Scientist: The target is ribonuclease P protein component 4 from unclassified Candidatus Micrarchaeota.

Its sequence is: MNAEEIARERIRKLLQMAREVLGKDEKLSKRYVELAKRIAMRHRIKLGNKLFCKKCGTIFVQGKTLRVRVSNKIPVYVCLACGAARKVGARATFK

The starting antibody Fv is: VH: QITLKESGPTLVKPTQTLTLTCTVSGFSLTSYLVHWIRQPPGKALEWLGVIYRTGITNYNAAFMSRLTITKDNSKNQVVLTMNNMDPVDTATYYCARQSLSISAFDYWGQGTLVTVSS VL: DIQMTQSPSSLSASVGDRVTITCKASQDVSNVLAWYQQKPGKAPKLLIYDATKRFTGVPDRFSGSGYGTDFTFTISSLQPEDIATYFCQQLNQEPLTFGQGTKLEIK

Predicted starting complex, target first:
Amino acid sequence: MNAEEIARERIRKLLQMAREVLGKDEKLSKRYVELAKRIAMRHRIKLGNKLFCKKCGTIFVQGKTLRVRVSNKIPVYVCLACGAARKVGARATFK
Amino acid sequence: QITLKESGPTLVKPTQTLTLTCTVSGFSLTSYLVHWIRQPPGKALEWLGVIYRTGITNYNAAFMSRLTITKDNSKNQVVLTMNNMDPVDTATYYCARQSLSISAFDYWGQGTLVTVSS
Amino acid sequence: DIQMTQSPSSLSASVGDRVTITCKASQDVSNVLAWYQQKPGKAPKLLIYDATKRFTGVPDRFSGSGYGTDFTFTISSLQPEDIATYFCQQLNQEPLTFGQGTKLEIK
Repeated sequence: MNAEEIARERIRKLLQMAREVLGKDEKLSKRYVELAKRIAMRHRIKLGNKLFCKKCGTIFVQGKTLRVRVSNKIPVYVCLACGAARKVGARATFK
Repeated sequence: QITLKESGPTLVKPTQTLTLTCTVSGFSLTSYLVHWIRQPPGKALEWLGVIYRTGITNYNAAFMSRLTITKDNSKNQVVLTMNNMDPVDTATYYCARQSLSISAFDYWGQGTLVTVSS
Repeated sequence: DIQMTQSPSSLSASVGDRVTITCKASQDVSNVLAWYQQKPGKAPKLLIYDATKRFTGVPDRFSGSGYGTDFTFTISSLQPEDIATYFCQQLNQEPLTFGQGTKLEIK
């Protein structure tokens, strides 16, 4: 078990904790996302663009904090916490 | 107690601009989304748009060229402005809120009928 | 845009009957679907959210089921006060869209 594997497990746990506390304590939920981002940065782990809002730090939960919009046939993720919209996979026509 | 109430003119002439105000109580506009919806007489509800907690907006493409939603958090007011009204825009207009906990419009205003007629 | 199609458009039932209304989405909406009751001249009232969850204060004779594109709303034992129009709404994708409604009458 190496340092990257440990870091990835900690990131997964923090993101799951962020989802679990979202309805109870939004500020704490964002704190867990921030901690996960700092671990990822330290270990040069790339986080996908489908996990949280990069503008406000809100964890994405479908139907709660995340909604989809289609613009010019491209899916756009909309953060319901702040309204920020972002094209997801600008080249999502390929796997 | 959570309330939303739409206010504004009930009769508008064609080509005029409609301005409706949704006044809210019992919750903060910094914590909830507010939507505008309309219902033409005898027809289905139509979503017009949303203003997010931050003031960012999104509109139904069918109306976006003539629709503006703004808010003043300190006054508990969300304002709908719709330009170039036409008789087909005759409808009951509602504001409604959405939380981040419930994927639905949990509270609605009573609605205001707006008639567009010469 | 996601079209929401309800069936039936109207129906008549007796007090005590089980009533079923369906709602079909033209695209997957996951569980992000709500059911509303609207009485004449009044604003809609939320009954069901997340396809299956009753909103606060809603009697347990009202229920919802489904996921994806096919959704069902049920009144287990119809009461006289349930005369209304019922409609679904998807909130998974903008623009948000509503079913055209089912008018429920008591025989």

Colleague: Every structure here, and every gain, loss or lack of change in binding, is computed rather than measured.

Scientist: I number each chain sequentially, with H: for heavy, L: for light and no prefix for the target. If I leave L:V32W off the panel, do I miss a better binder?

Colleague: No, drop it; predicted binding falls sharply. L:V32, in CDR-L1, rests against the target's G63, and the tryptophan variant has no reliable modelled pose. A glycine lets a neighbour come close to its backbone, so there is probably room for valine but not for an indole ring. The starting design remains the parent, the best so far and the base for each new variant.

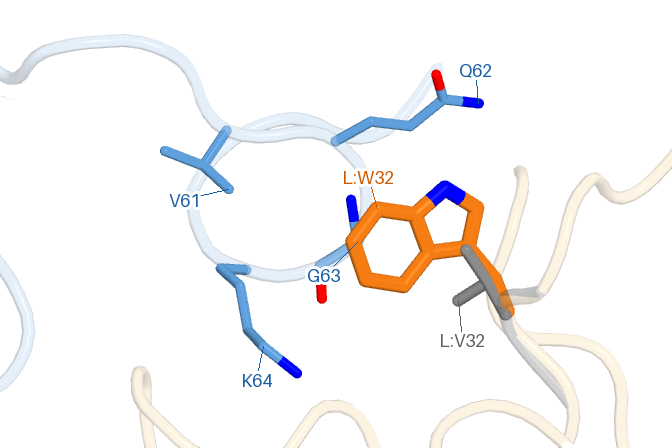
L:V32W is laid onto the parent's pose near target Q62, G63 and K64, with the old side chain gray, the new one orange and target residues blue. In every panel, a dashed line is a polar contact in that particular model; the description keeps to bonds found in a majority of the models.

Scientist: Does the H:L33M+H:N58E variant bind more tightly than the parent?

Colleague: Yes, it is predicted to, and it becomes the parent. In CDR-H1, H:M33 lies against L80 as the leucine does. In CDR-H2, the hydrogen bond from H:N58 to R69 becomes a salt bridge, with packing retained. Elsewhere, L:N92 loses a backbone hydrogen bond with V68, and L:K53 comes near the similarly charged K64. Pairing an acid with R69 plausibly outweighs those costs, though the two replacements can't be credited separately.

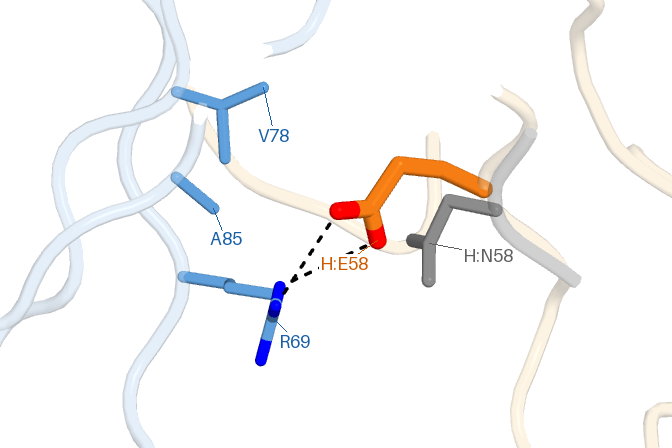
H:N58E is shown with target R69, V78 and A85.

Scientist: Briefly: H:E58D+L:E94T and binding?

Colleague: The pair impairs predicted binding, so the parent stays. H:D58 keeps the salt bridge to R69 but no longer packs against it. In CDR-L3, L:T94 still touches R67 but gives up the glutamate's contact with R69 and its backbone hydrogen bond with V68. Both side chains get shorter, which suggests that reach matters around R69.

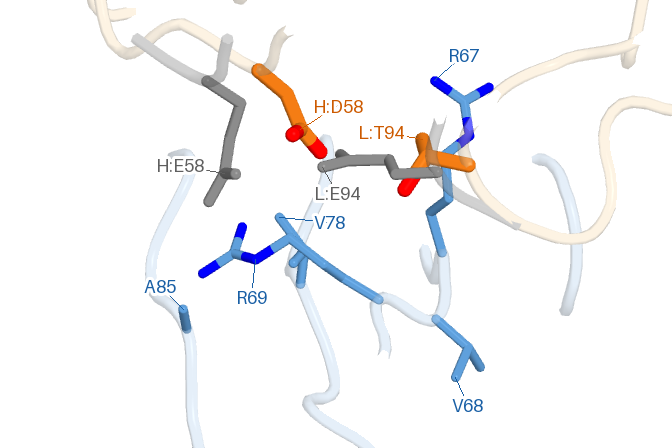
L:E94T and H:E58D appear beside target R67, V68, R69 and V78.

Scientist: Does H:L100W cost us anything in binding?

Colleague: Yes, binding is expected to drop, and the leucine stays. H:L100, in CDR-H3, nestles against T65, L80 and A81. Tryptophan keeps T65 but trades L80 and A81 for L22 and E26. The larger ring apparently can't settle where leucine does, and its new contacts seem a poor exchange.

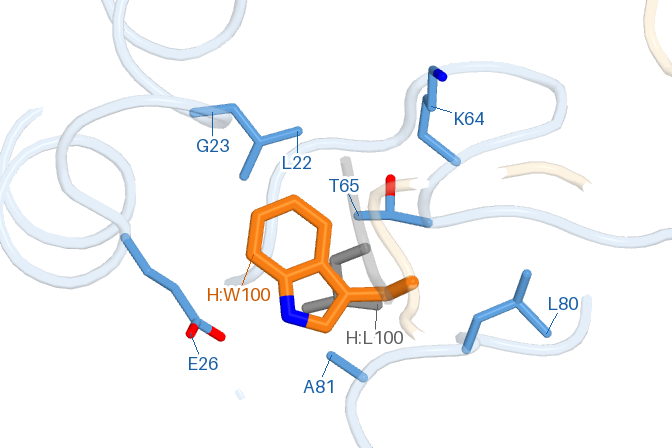
H:L100W is drawn among target L22, E26, T65, L80 and A81.

Scientist: Can you tell me whether H:L100D+L:E94Q weakens or strengthens the grip on the target?

Colleague: It greatly weakens the modelled grip, and neither replacement is kept. No dependable pose emerges, so I can only reason from the parent. Aspartate would put a charge against the nonpolar L80 and A81, while L:Q94 would remove a negative charge beside R67 and R69. Either could hurt.

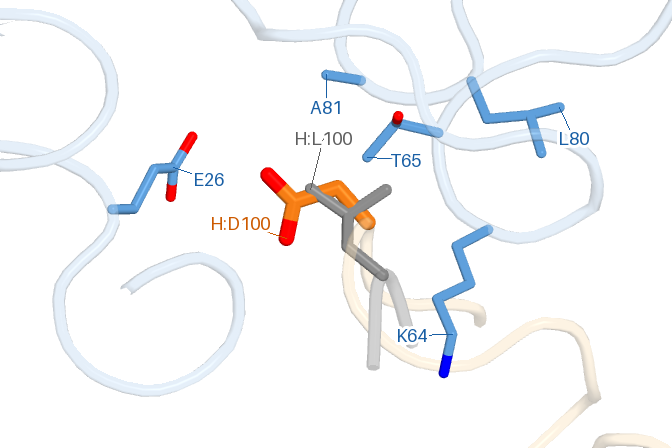
H:L100D is shown near target T65, L80 and A81.

Scientist: Would dropping H:T54W from the panel mean missing a better binder?

Colleague: No, let it go; computed binding declines steeply. H:T54, in CDR-H2, touches C82 and hydrogen-bonds to its backbone. Tryptophan keeps the touch but loses the bond. I infer that a small hydroxyl-bearing side chain suits this stretch of backbone better than a large ring.

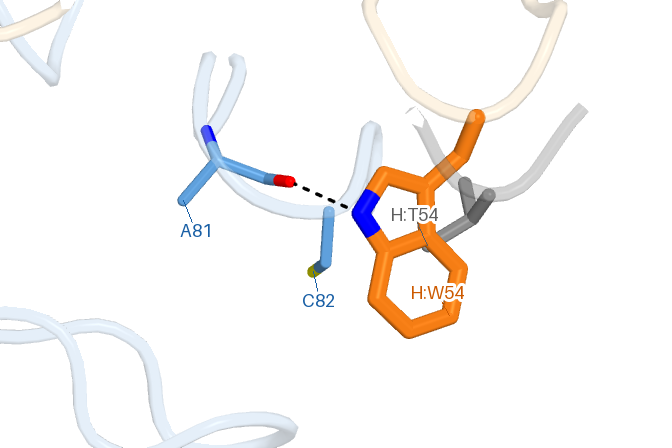
H:T54W appears next to target A81 and C82.

Scientist: Does H:R53H hold the target more tightly than the parent does?

Colleague: No, far less tightly in the prediction, so arginine stays. H:R53, also in CDR-H2, forms a salt bridge with E26, lies against A81 and hydrogen-bonds to that residue's backbone. The histidine variant can't be placed with confidence. Being shorter and mostly uncharged, histidine probably can't reproduce those links.

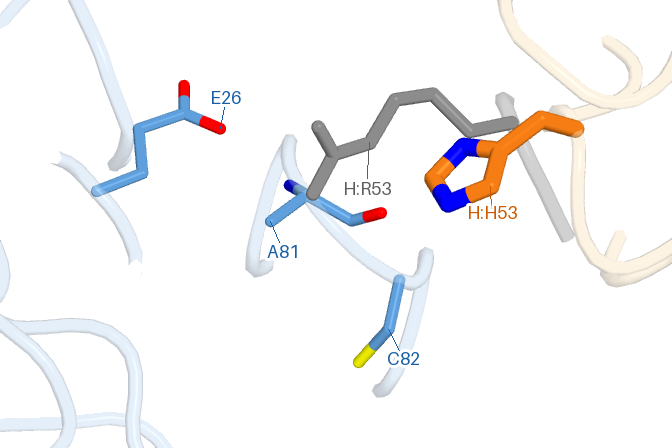
H:R53H is drawn with target E26, A81 and C82.

Scientist: In short, what does H:L100H do to binding?

Colleague: It badly impairs predicted binding and is set aside. There is no trustworthy pose to compare with leucine's packing on T65, L80 and A81. Together with the tryptophan and aspartate variants, this suggests that the patch prefers a medium-sized aliphatic group to anything bulky or polar.

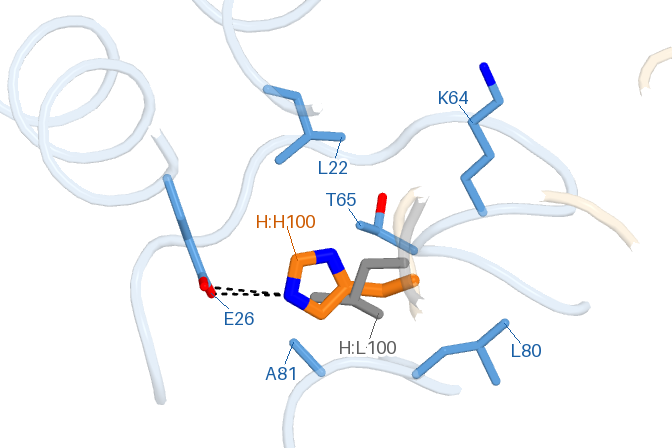
H:L100H is shown amid target E26, K64, T65, L80 and A81.

Scientist: Is there any cost in binding from H:I56N+H:Q98E?

Colleague: No, the variant gains predicted binding and becomes the parent. In CDR-H2, H:N56 keeps isoleucine's contact with G83 and adds a hydrogen bond to the C82 backbone. In CDR-H3, H:E98 turns glutamine's hydrogen bond with R67 into a salt bridge. Packing also shifts: H:Y52 picks up C82 and H:E58 picks up V78, while H:L100 leaves T65, L:V32 leaves Q62 and H:S103 stops packing against G63. Both new polar links make chemical sense, and I can't say which matters more.

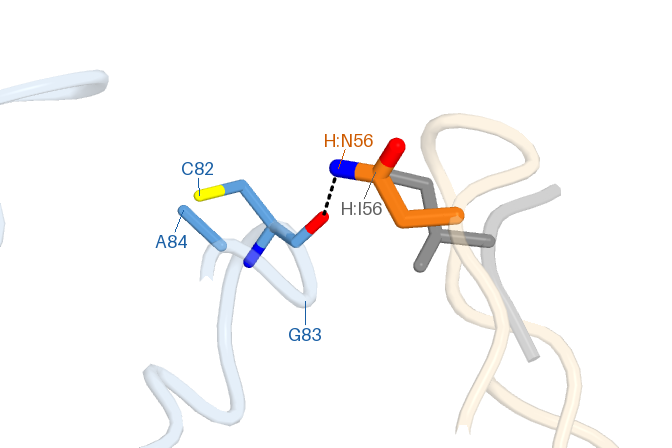
H:I56N appears alongside target C82, G83 and A84.

Scientist: Does H:T54S+L:N92D strengthen the grip or weaken it?

Colleague: It weakens the computed grip, so the parent stands. H:S54 keeps threonine's hydrogen bond and packing at C82. In CDR-L3, L:D92 still hydrogen-bonds to Q62, but the bond from its own backbone to that residue is gone, and L:Q93 gains contact with V68. The lost bond, the added charge or threonine's missing methyl group could be responsible; the contacts don't settle it.

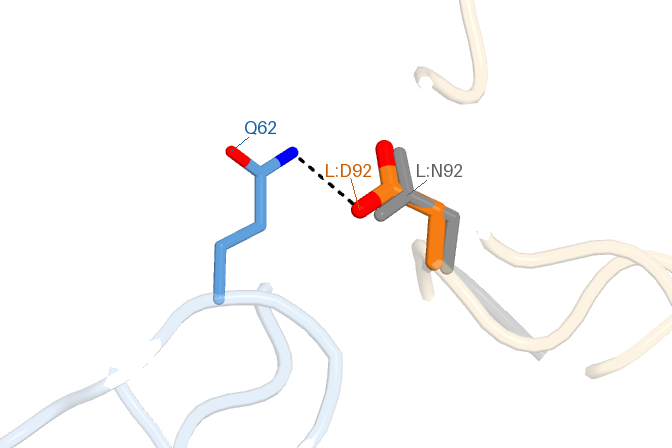
L:N92D is shown with target Q62.

Scientist: Suppose I take H:R53G off the panel. Am I passing up a better binder?

Colleague: No, discard it; binding is predicted to be far weaker, and no convincing pose is found. Glycine has no side chain to reach E26 or A81, and it may loosen the loop too. As with histidine, the result points to the arginine as an anchor.

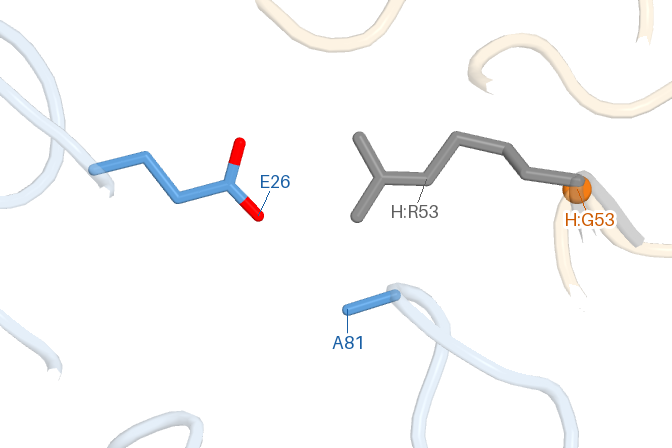
H:R53G is laid onto the parent's pose beside target E26 and A81.

Scientist: Is the H:A104G variant a tighter binder than the parent?

Colleague: No, it is expected to bind about as tightly, and the parent keeps its alanine. Neither residue makes steady contact with the target from this CDR-H3 position. The backbone hydrogen bond from L:N92 to Q62 disappears here too, which suggests that its loss alone doesn't explain the decline with H:T54S+L:N92D.

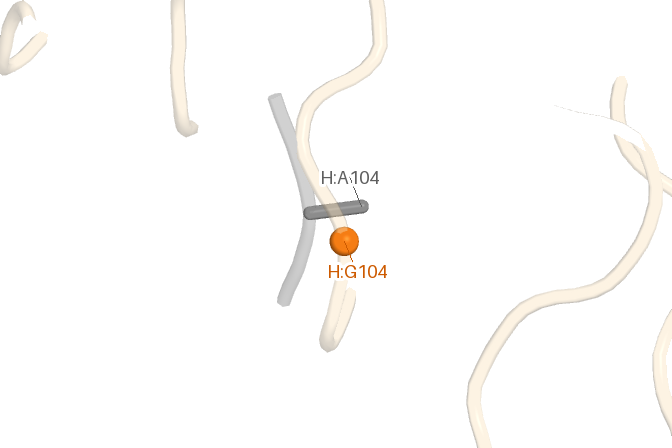
H:A104G is shown with no target residue close enough to draw.

Scientist: Briefly: H:Y52F and binding?

Colleague: It improves predicted binding, and this variant is now the parent. Either ring, in CDR-H2, lies against V78, L80, C82 and G83, so the contacts don't explain the gain. Perhaps tyrosine's hydroxyl gives up water on this largely nonpolar patch without finding a partner, a cost phenylalanine avoids.

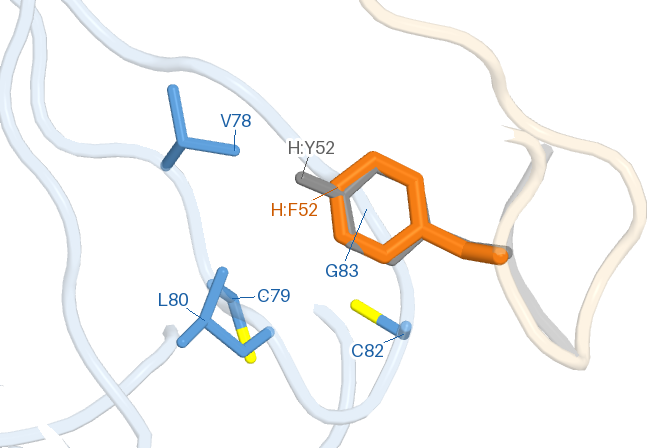
H:Y52F is drawn against target V78, L80, C82 and G83.

Scientist: Do we lose any binding with H:S103N?

Colleague: No, modelled binding roughly holds, though without a gain the serine stays. H:S103, in CDR-H3, hydrogen-bonds to the G63 backbone and to K64. Asparagine instead bonds to the K64 backbone and rests against that residue. It looks like an even trade between small polar side chains.

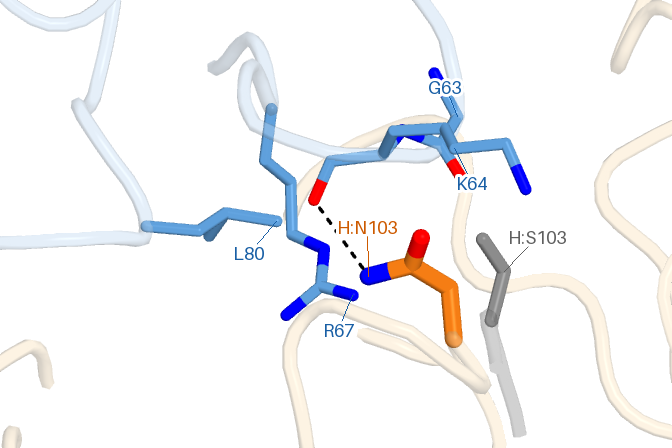
H:S103N appears with target G63, K64, R67 and L80.

Scientist: Which way does H:F52Y+H:E58D move the grip, weaker or stronger?

Colleague: Weaker, by the prediction, so the parent is unchanged. The restored tyrosine touches L80, C82 and G83 but not V78. H:D58 keeps the R69 salt bridge while losing glutamate's packing on R69 and V78. Tyrosine alone is already the poorer choice, so aspartate's share is uncertain, although both variants carrying it lose packing and fare worse.

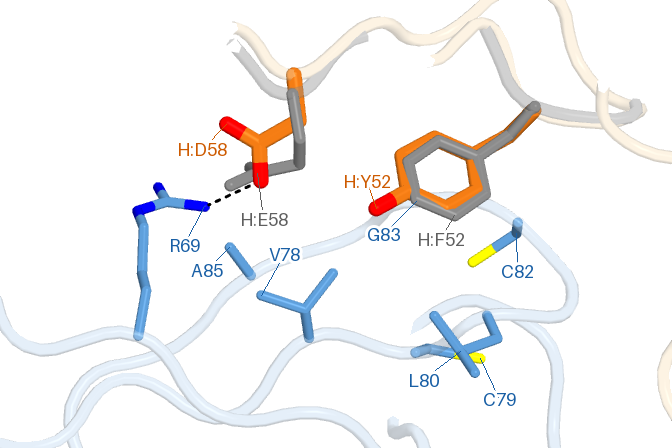
H:F52Y and H:E58D are shown with target R69, V78, L80, C82 and G83.

Scientist: Would a panel without H:T54Y+H:E58N be missing a better binder?

Colleague: No, leave it out; expected binding drops a long way. H:Y54 touches C82 but lacks threonine's hydrogen bond to its backbone, just as tryptophan does. H:N58 loses the salt bridge and only grazes R69 and V78. H:R53 also ends up near the positive K30. Both replacements remove a polar link, so both may contribute.

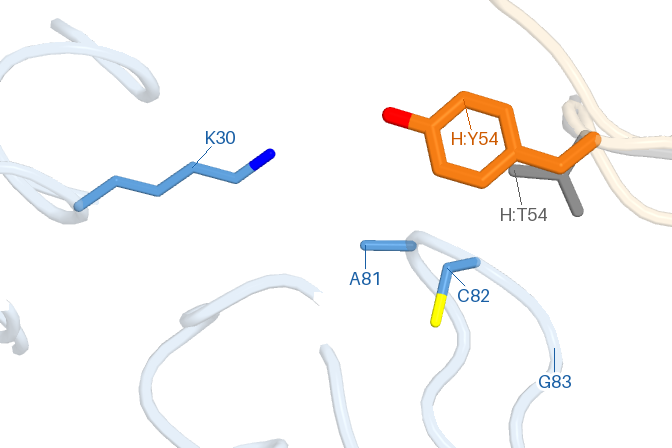
H:T54Y is drawn near target K30, A81, C82 and G83.

Scientist: Does H:E58R+H:E98D bind the target more tightly than the parent?

Colleague: No, it is predicted to bind much less tightly, and it isn't carried forward. H:R58 still touches V78, but it sets a positive charge beside R69 in place of a salt bridge. H:D98 keeps the bridge to R67. Meanwhile H:F52 loses V78, and L:E94 loses a salt bridge with R69. Repulsion at R69 is the likeliest cause, though the shorter acid at H:98 may play a part.

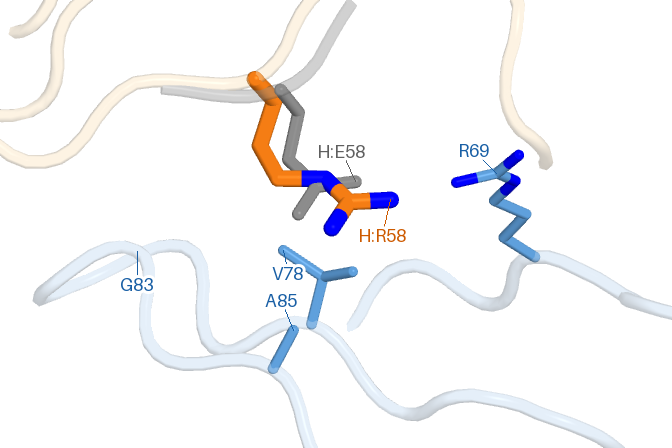
H:E58R appears with target R69, V78, G83 and A85.

Scientist: Which design is best overall?

Colleague: The one carrying H:L33M+H:Y52F+H:I56N+H:N58E+H:Q98E, with the light chain unchanged. It is predicted to bind far better than the starting design, and its modelled interface is confident.

Its sequence is: VH: QITLKESGPTLVKPTQTLTLTCTVSGFSLTSYMVHWIRQPPGKALEWLGVIFRTGNTEYNAAFMSRLTITKDNSKNQVVLTMNNMDPVDTATYYCARESLSISAFDYWGQGTLVTVSS VL: DIQMTQSPSSLSASVGDRVTITCKASQDVSNVLAWYQQKPGKAPKLLIYDATKRFTGVPDRFSGSGYGTDFTFTISSLQPEDIATYFCQQLNQEPLTFGQGTKLEIK

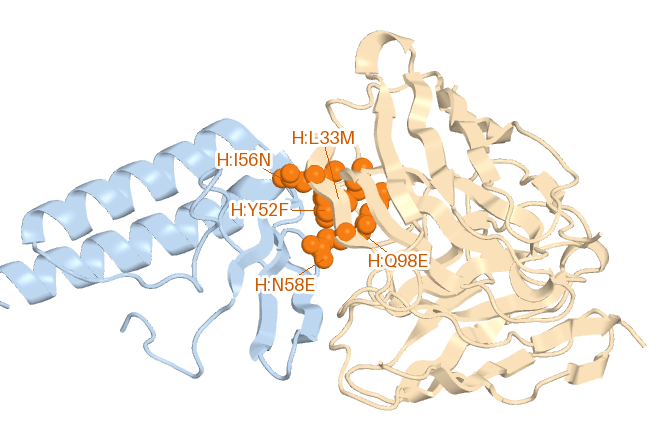
The whole final complex is shown with the target pale blue, the binder pale orange and the side chains that differ from the start as orange spheres.

Scientist: So what does this target want from a binder?

Colleague: The predictions favor matching its charges. That means acids facing its basic residues, with H:E98 at R67, H:E58 and L:E94 at R69, and L:D50 at K64, and an arginine at H:53 to reach E26 and the A81 backbone. At H:58, glutamate seems to offer packing as well as charge.

For the nonpolar patch around V78, L80 and A81, they favor phenylalanine at H:52 and leucine at H:100, with H:M33 alongside. The C82 backbone suits small hydrogen-bonding side chains, H:T54 and H:N56. The loop from Q62 to K64 takes polar partners at L:92 and H:103, the latter either serine or asparagine, and a compact valine at L:32.

They argue against large rings at L:32, H:54 and H:100, polar groups at H:100, and giving up H:R53. Shortening or neutralizing the acids near R69, or putting a positive charge there, also looks unfavorable, although that evidence comes only from paired replacements.